# Nanobody design against a bacterial VOC domain protein

The binder covers a patch of a bacterial VOC domain-containing protein made of one helix face, the acidic loop that follows it, and an arginine from a nearby strand. All structures and outcomes here come from computation, not measurement.

Target sequence: MDTMVFINLPVDDLDRSVAFYQELGYSVNPAFTDETAASIVISDTIYLMLLTKPKFAEFTDKTIAGPDTIEVINSLSVPSKDEVHRIVDAAVLAGGDEDRPAMDLGFMYQRSFADPDGHRWEYVWMDPQAAEDGPHEQ

Starting nanobody, the first lead: DVQLVESGGGLVQPGGSLRLSCAASESIANIFRLAWYRQGPGEQRELVAVINSDGYTIYADSVKGRFTISRDNAKNMVYLLMSNLRPEDTAVYYCNRGKKYPWGQGTQVTVSS

Backbone model:
């Protein structure tokens, strides 16, 4: 089995957060979903685990990051600029906050947003040749 | 604080057109995002259209193809051109840079036959 990643995000309103990620085009995994947690399928190996704050607190004694602090920035690759636009437009229409300009380096294109709880996401397209070779001299 | 004042609303027949204006009290050149929202009777305020500083636009599905948002940084204005208006477009329309900022009075658009 390939290694999987489970990204655990504390949320204020579980149903609101599930609806938000469904608007981006992701499905729910019902096997890991109840009143305190929801599993959102990003890919075969990438999952979000949306947790109510009391449930999240069962796993840590640390303070959950507030609106003026940063936790992490999650960046996901997508196969095209059109897919960057599709996902981020859907996020904005679903109540996400696109508060930063796009980054366009030619070989890479990125847009970003905060979800309803302030969790930060970036969606990135990279030219397949640039992704294999990296930036190089001309 | 940048203040945004909406105008241009009115009574219009179904199928008609209207242009809303949003005048800013200060320069909008450095404001990344400007948007129009609307609130119909008994409804929650909903996002209608967004324009970013690079000219990128986003439209709610209910207005796509009928409404056009634009911004004129030189005049500190944001516009919403509404075409082929329907009774369900009846609402108070608001211009804002985001939900965390104060709302203006809005401008009433009424579409009735």
């Amino acid at each position: 089995m390939d290694t999987m990643v489970f990204i655990n995000l504390p949320v204020d309103d579980l149903d609101r957060s599930v609806a938000f990620y469904q608007e981006l085009g992701y499905s729910v995994n019902p096997a890991f979903t109840d009143e305190t947690a929801a599993s959102i399928v990003i890919s075969d190996t990438i999952y979000l685990m949306l947790l109510t704050k009391p449930k999240f607190a069962e796993f840590t004694d640390k303070t959950i990051a507030g609106p003026d602090t940063i936790e992490v920035i999650n960046s996901l690759s997508v196969p095209s600029k059109d897919e960057v636009h599709r996902i981020v437009d859907a996020a904005v229409l679903a109540g996400g906050d696109e508060d930063r300009p796009a980054m366009d380096l030619g070989f890479m294109y990125q847009r970003s947003f905060a979800d309803p709880d302030g969790h930060r996401w970036e969606y990135v397209w990279m030219d397949p040749q640039a992704a294999e070779d990296g930036p190089h001299e001309q | 604080d940048v203040q945004l004042v909406e105008s241009g609303g009115g009574l219009v027949q179904p199928g008609g057109s209207l242009r809303l204006s949003c005048a800013a009290s200060e320069s909008i050149a450095n404001i990344f995002r400007l948007a129009w929202y609307r609130q119909g009777p008994g409804e929650q305020r909903e996002l209608v259209a967004v324009i970013n500083s690079d000219g990128y636009t986003i439209y709610a599905d209910s207005v796509k193809g009928r409404f056009t948002i634009s911004r004129d940084n030189a005049k500190n204005m944001v516009y919403l051109l509404m075409s082929n208006l329907r009774p369900e477009d009846t609402a108070v329309y608001y211009c804002n840079r985001g939900k965390k900022y104060p709302w203006g009075q809005g401008t009433q658009v009424t579409v009735s036959s």

Numbering runs sequentially along each chain. Changes always refer to the binder.

## Round 1

R33N, N52R and I58L are tested together. In CDR1, Arg33 forms a salt bridge with target Asp97. In CDR2, Asn52 grazes target Glu98, and Ile58 rests on the target helix at Asp89, Val92 and Leu93.

The variant ranks worse and is dropped. Leu58 keeps the helix contacts, but Asn33 trades the salt bridge for a hydrogen bond to the Glu98 backbone. Arg52 sits near target Arg111, where repulsion may explain why binder Tyr56 loses contacts with target His85 and Arg111.

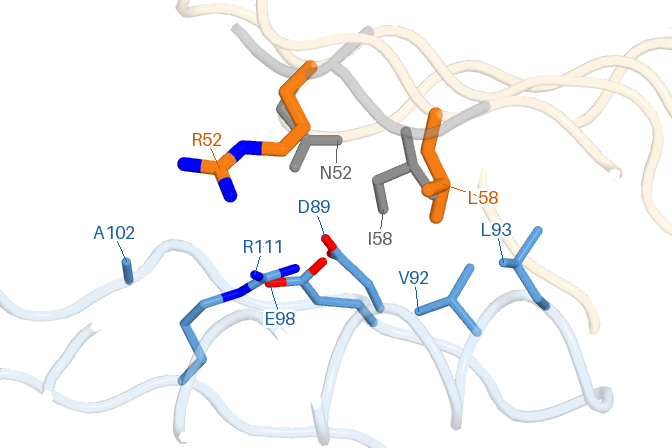
I58L and N52R near target Val92, Leu93, Glu98 and Arg111, with old side chains gray, new ones orange and target residues blue. Each close-up shows one of several predicted models, with close polar atoms joined by dashes; a bond that most other predictions lack is treated as absent in the text.

## Round 2

N30S alters a CDR1 residue with no steady contact, while R33K replaces the partner of target Asp97.

The pair outperforms the start in silico and becomes the current lead. Lys33 keeps the salt bridge and Ser30 stays off the target, so the contacts leave the gain unexplained.

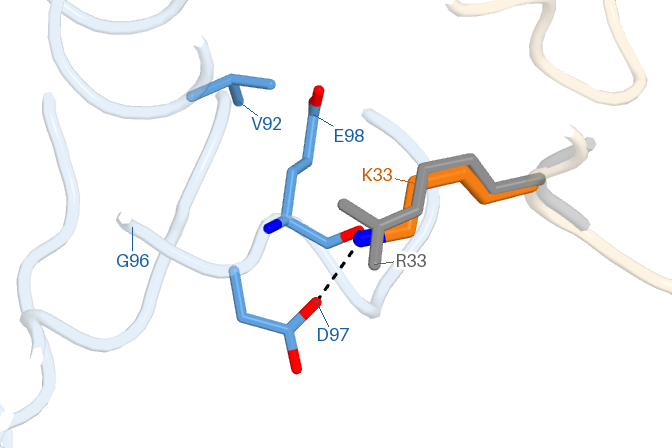
R33K beside target Asp97 and Glu98.

## Round 3

Next come F32Y, Y59L and K100Y. Binder Phe32 lies across the target loop from Glu98 to Pro101, Tyr59 brushes target Leu93, and Lys100 in CDR3 grazes target Asp97.

By the model, this design is far less likely to bind, and it is discarded. Tyr32 retains only target Arg100 and Pro101, Leu59 still brushes Leu93, and Tyr100 makes no steady contact. Reduced loop coverage may contribute.

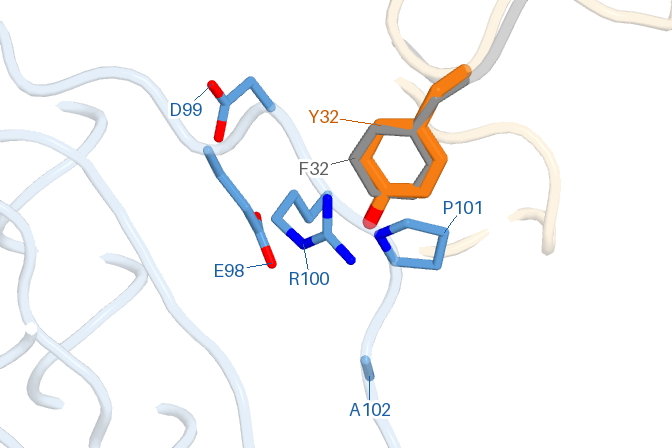
F32Y at the target loop, Glu98 to Ala102.

## Round 4

Y56F removes the hydroxyl from a CDR2 tyrosine that lies against target His85, Asp89 and Arg111 and hydrogen-bonds to all three.

It ranks far worse and is rejected. The model cannot place the binder reliably, suggesting that this polar site needs the hydroxyl as well as the ring.

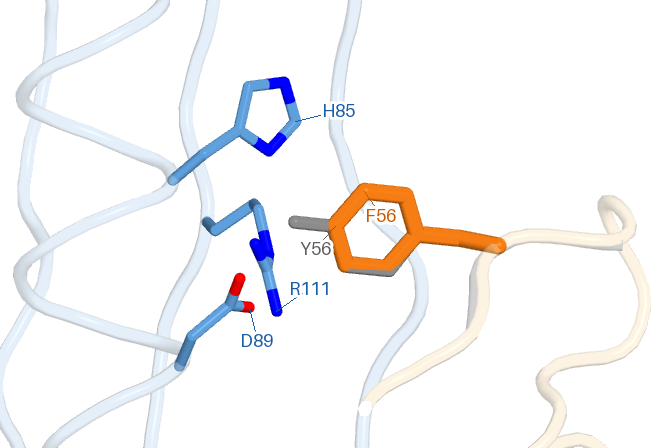
Y56F with target His85, Asp89 and Arg111.

## Round 5

K33R restores arginine opposite target Asp97, and N52L replaces the asparagine at the edge of target Glu98.

The result is far inferior by the score, with no dependable pose, and the lead stands. Arg33 worked in the starting design, so suspicion falls on Leu52, which offers no hydrogen bonds to its charged surroundings.

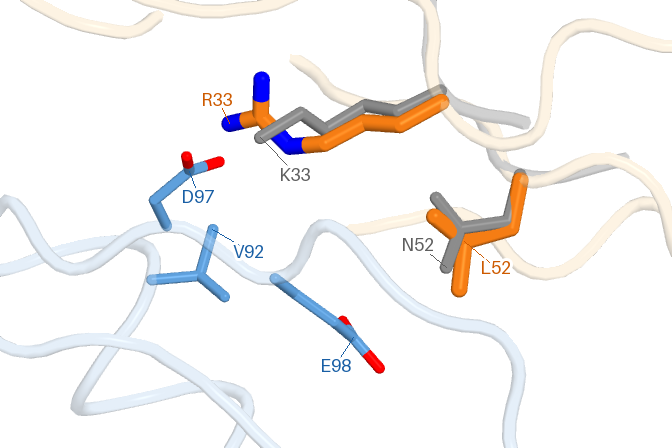
K33R and N52L near target Val92, Asp97 and Glu98.

## Round 6

Y56D puts a short acid in place of the tyrosine spanning target His85, Asp89 and Arg111.

The variant underperforms badly in silico and is dropped. No convincing complex emerges. Aspartate probably lacks the reach and may repel Asp89.

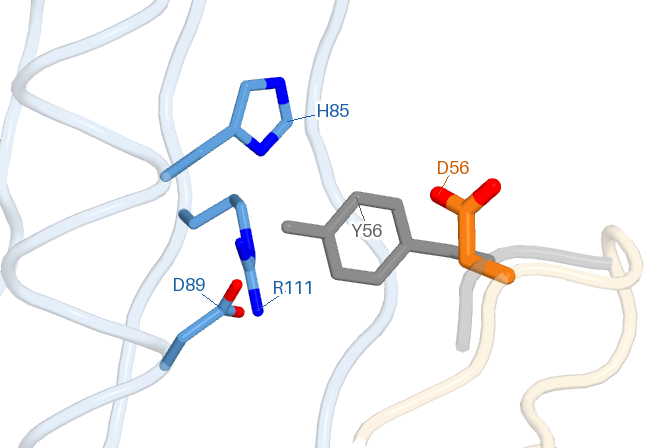
Y56D with target His85, Asp89 and Arg111.

## Round 7

N52Y enlarges the residue that only just reaches target Glu98.

This design is more likely to bind, by the model, and becomes the current lead. Tyr52 lies against Glu98 and hydrogen-bonds to both it and target Arg111, a bridge that probably explains the gain. Binder Lys33 shifts from target Asp97 to Glu98, and binder Lys100 gains a salt bridge with target Asp99. Tyr56 gives up its hydrogen bonds to His85 and Arg111 but keeps the one to Asp89.

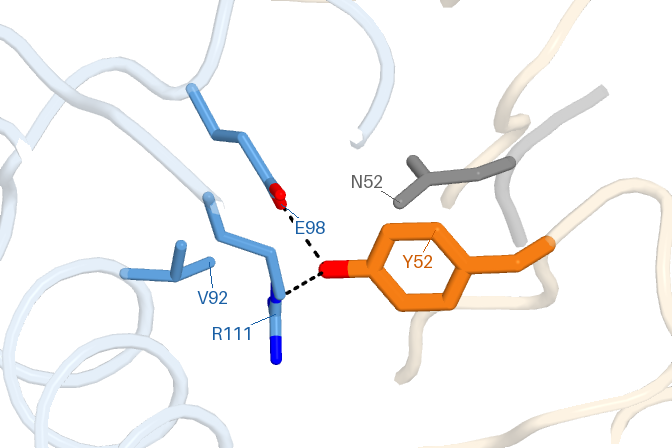
N52Y with target Val92, Glu98 and Arg111.

## Round 8

F32Q replaces the ring covering the target loop, and V50L lengthens a CDR2 residue that brushes target Val92.

The pair ranks far worse and is set aside, with the binder's placement uncertain. Either lost aromatic packing or crowding near Val92 could be responsible.

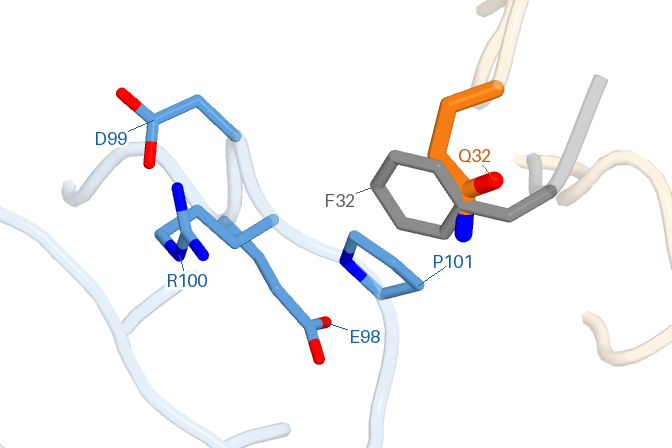
F32Q at the target loop, Glu98 to Pro101.

## Round 9

Y101R changes a CDR3 residue with no steady target contact.

It ranks about the same, so the lead is kept. Arg101 also stays off the target. Binder Lys100 loses its salt bridge with target Asp99, which suggests that bridge matters little.

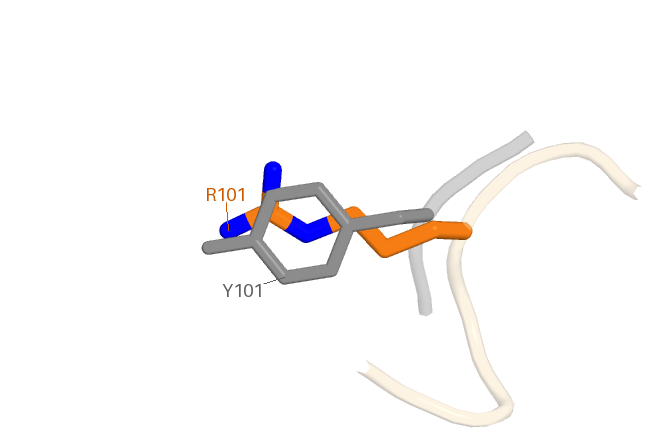
Y101R, with no target residue close enough to draw.

## Round 10

Y52E and Y56Q replace two tyrosines, the first bonded to target Glu98 and Arg111, the second touching target His85 and Asp89.

Binding is far less likely, by the model, and neither change is kept. There is no trustworthy pose. Both rings are gone, and Glu52 may also repel Glu98.

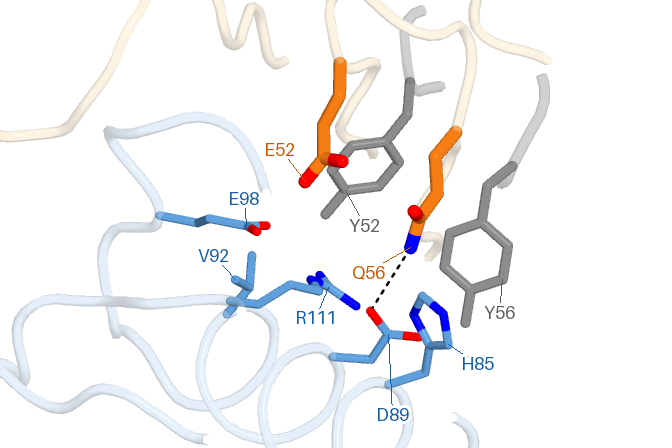
Y52E and Y56Q near target His85, Asp89, Glu98 and Arg111.

## Round 11

I58T alters the residue resting on target Asp89 and Val92, while K100N removes the charge paired with target Asp99.

The design is inferior by the score and is dropped. Thr58 touches only Asp89, and Asn100 hydrogen-bonds to target Asp97. Given round 9, losing the hydrophobic contact with Val92 seems the likelier cost.

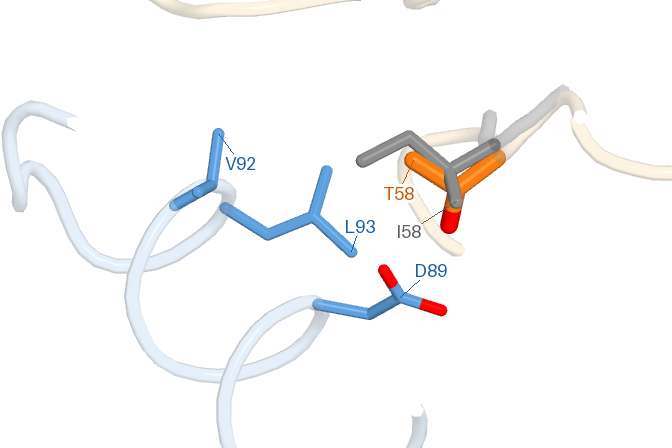
I58T against target Asp89, Val92 and Leu93.

## Round 12

F32E and I58N make two hydrophobic residues polar, one over the target loop and one on target Asp89 and Val92.

This variant underperforms heavily in silico and is discarded. The model finds no reliable arrangement. Both sites presumably lose packing, and Glu32 brings negative charge to an already acidic loop.

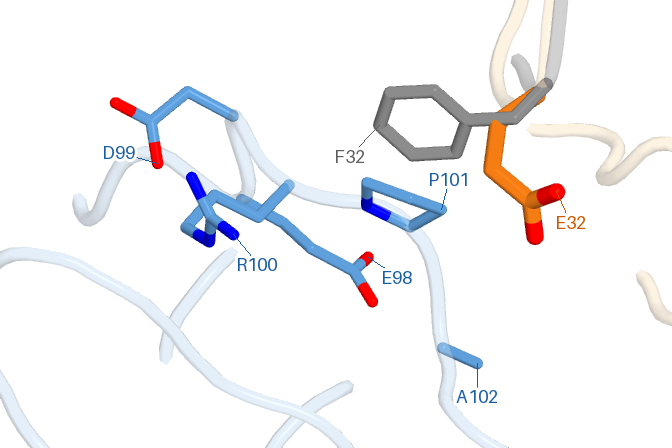
F32E at the target loop, Glu98 to Ala102.

## Round 13

F32Y, V50A and Y52W alter the ring on the target loop, the light contact with target Val92, and the bridge between target Glu98 and Arg111.

The combination ranks worse and is not kept. Tyr32 and Trp52 both hydrogen-bond to Glu98, and binder Lys33 and Lys99 engage target Asp97. However, Trp52 misses Arg111, Ala50 loses contact, and framework Leu47 leaves target Val92 and Leu93. The gains on the loop apparently fail to offset these losses.

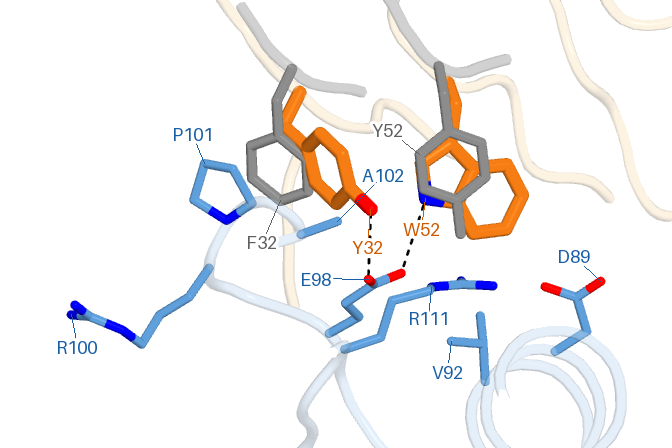
F32Y and Y52W near target Val92, Glu98, Pro101 and Arg111.

## Round 14

A29S, K99P and Y101R are combined. Binder Ala29 and Tyr101 have no steady contacts, while Lys99 in CDR3 hydrogen-bonds to the backbone of target Gly95.

Superior by the score, this design becomes the current lead. Pro99 and Lys100 now sit against target Asp97, though the salt bridge to target Asp99 is lost. Ser29 and Arg101 stay off the target, so proline is the likeliest contributor, perhaps by stiffening CDR3.

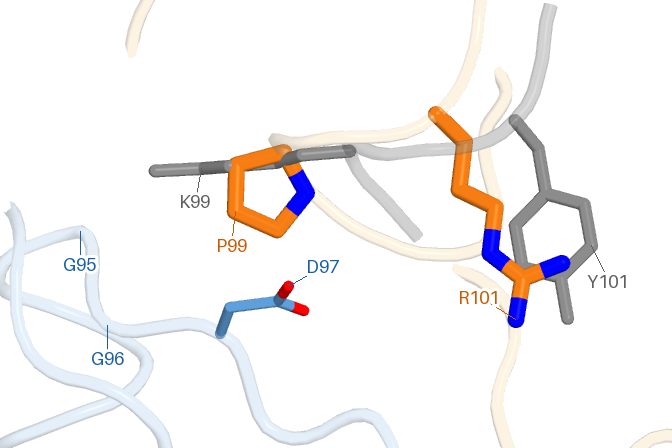
K99P and Y101R, with target Gly95, Gly96 and Asp97.

## Round 15

F32Y, Y59F and P99V change the residues that cover the target loop, brush target Leu93 and rest on target Asp97, respectively.

The variant ranks far worse and is rejected. Tyr32 hydrogen-bonds to target Glu98 and the Ala102 backbone but leaves Asp99. Phe59 and Val99 keep their predecessors' contacts, while binder Lys100 loses Asp97. These shifts do not clearly explain so large a drop.

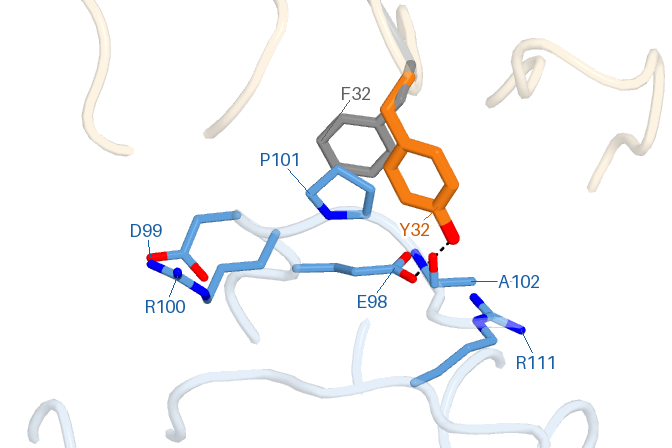
F32Y near target Glu98 to Ala102 and Arg111.

## Round 16

P99A alone replaces the proline lying against target Asp97.

It underperforms the current lead in silico and is dropped. Ala99 makes no steady contact, supporting a role for the proline ring in packing, backbone rigidity or both.

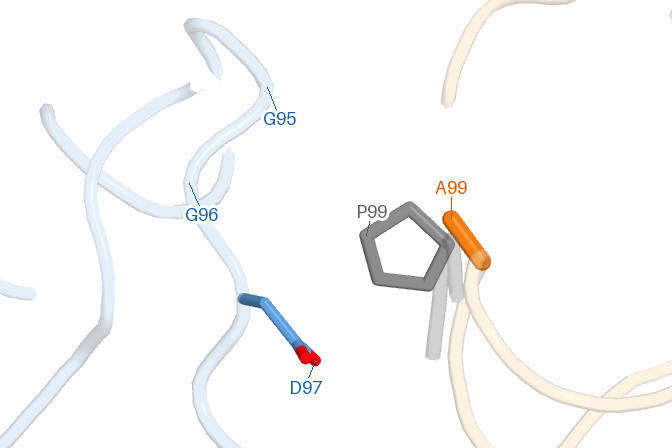
P99A beside target Gly95, Gly96 and Asp97.

## Round 17

F32Y changes the ring on the target loop, and Y52D replaces the link between target Glu98 and Arg111.

By the model, the pair is far less likely to bind, so the lead stays. Tyr32 hydrogen-bonds to Glu98 but leaves target Asp99, Asp52 makes no steady contact, and binder Lys100 loses target Asp97. Aspartate is probably too short to bridge and poorly suited to sit near Glu98.

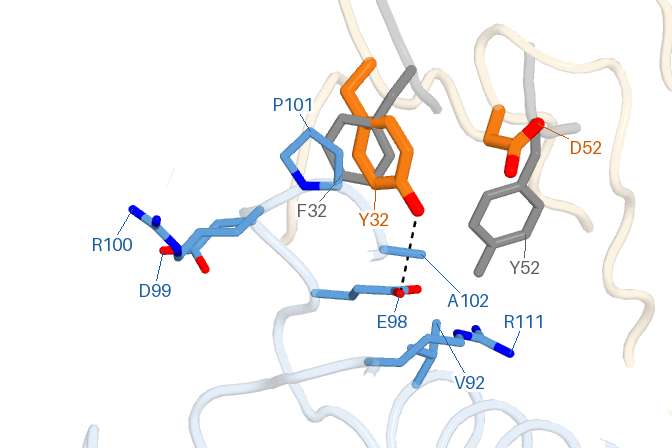
F32Y and Y52D near target Glu98, Arg100, Pro101 and Arg111.

## What this target wants

The best design is that of round 14, carrying A29S, N30S, R33K, N52Y, K99P and Y101R. It ranks far better than the start, and its interface is predicted with confidence.

Final sequence: DVQLVESGGGLVQPGGSLRLSCAASESISSIFKLAWYRQGPGEQRELVAVIYSDGYTIYADSVKGRFTISRDNAKNMVYLLMSNLRPEDTAVYYCNRGPKRPWGQGTQVTVSS

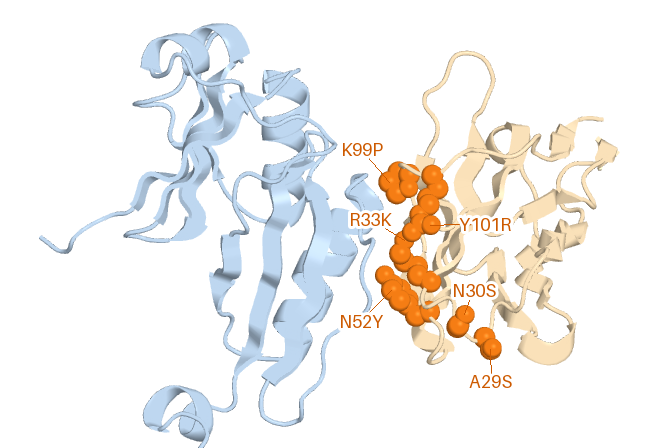
The final complex, with the target pale blue, the binder pale orange and side chains that differ from the start as orange spheres.

The predictions favor three aromatic anchors on the binder. Phe32 covers the target loop from Glu98 to Pro101, Tyr52 bridges target Glu98 and Arg111, and Tyr56 hydrogen-bonds to target Asp89. Around them, hydrophobic Leu47 and Ile58 cover target Val92 and Leu93, Lys33 meets target Glu98, and Pro99 and Lys100 rest on target Asp97.

The predictions disfavor phenylalanine or aspartate at binder position 56 and alanine at 99. On evidence from combined changes only, they also argue against polar residues at 58, a charge, leucine or tryptophan at 52, and replacing Phe32, even with tyrosine. Although the loop is acidic, the favored design holds it through close packing and hydrogen bonds rather than salt bridges.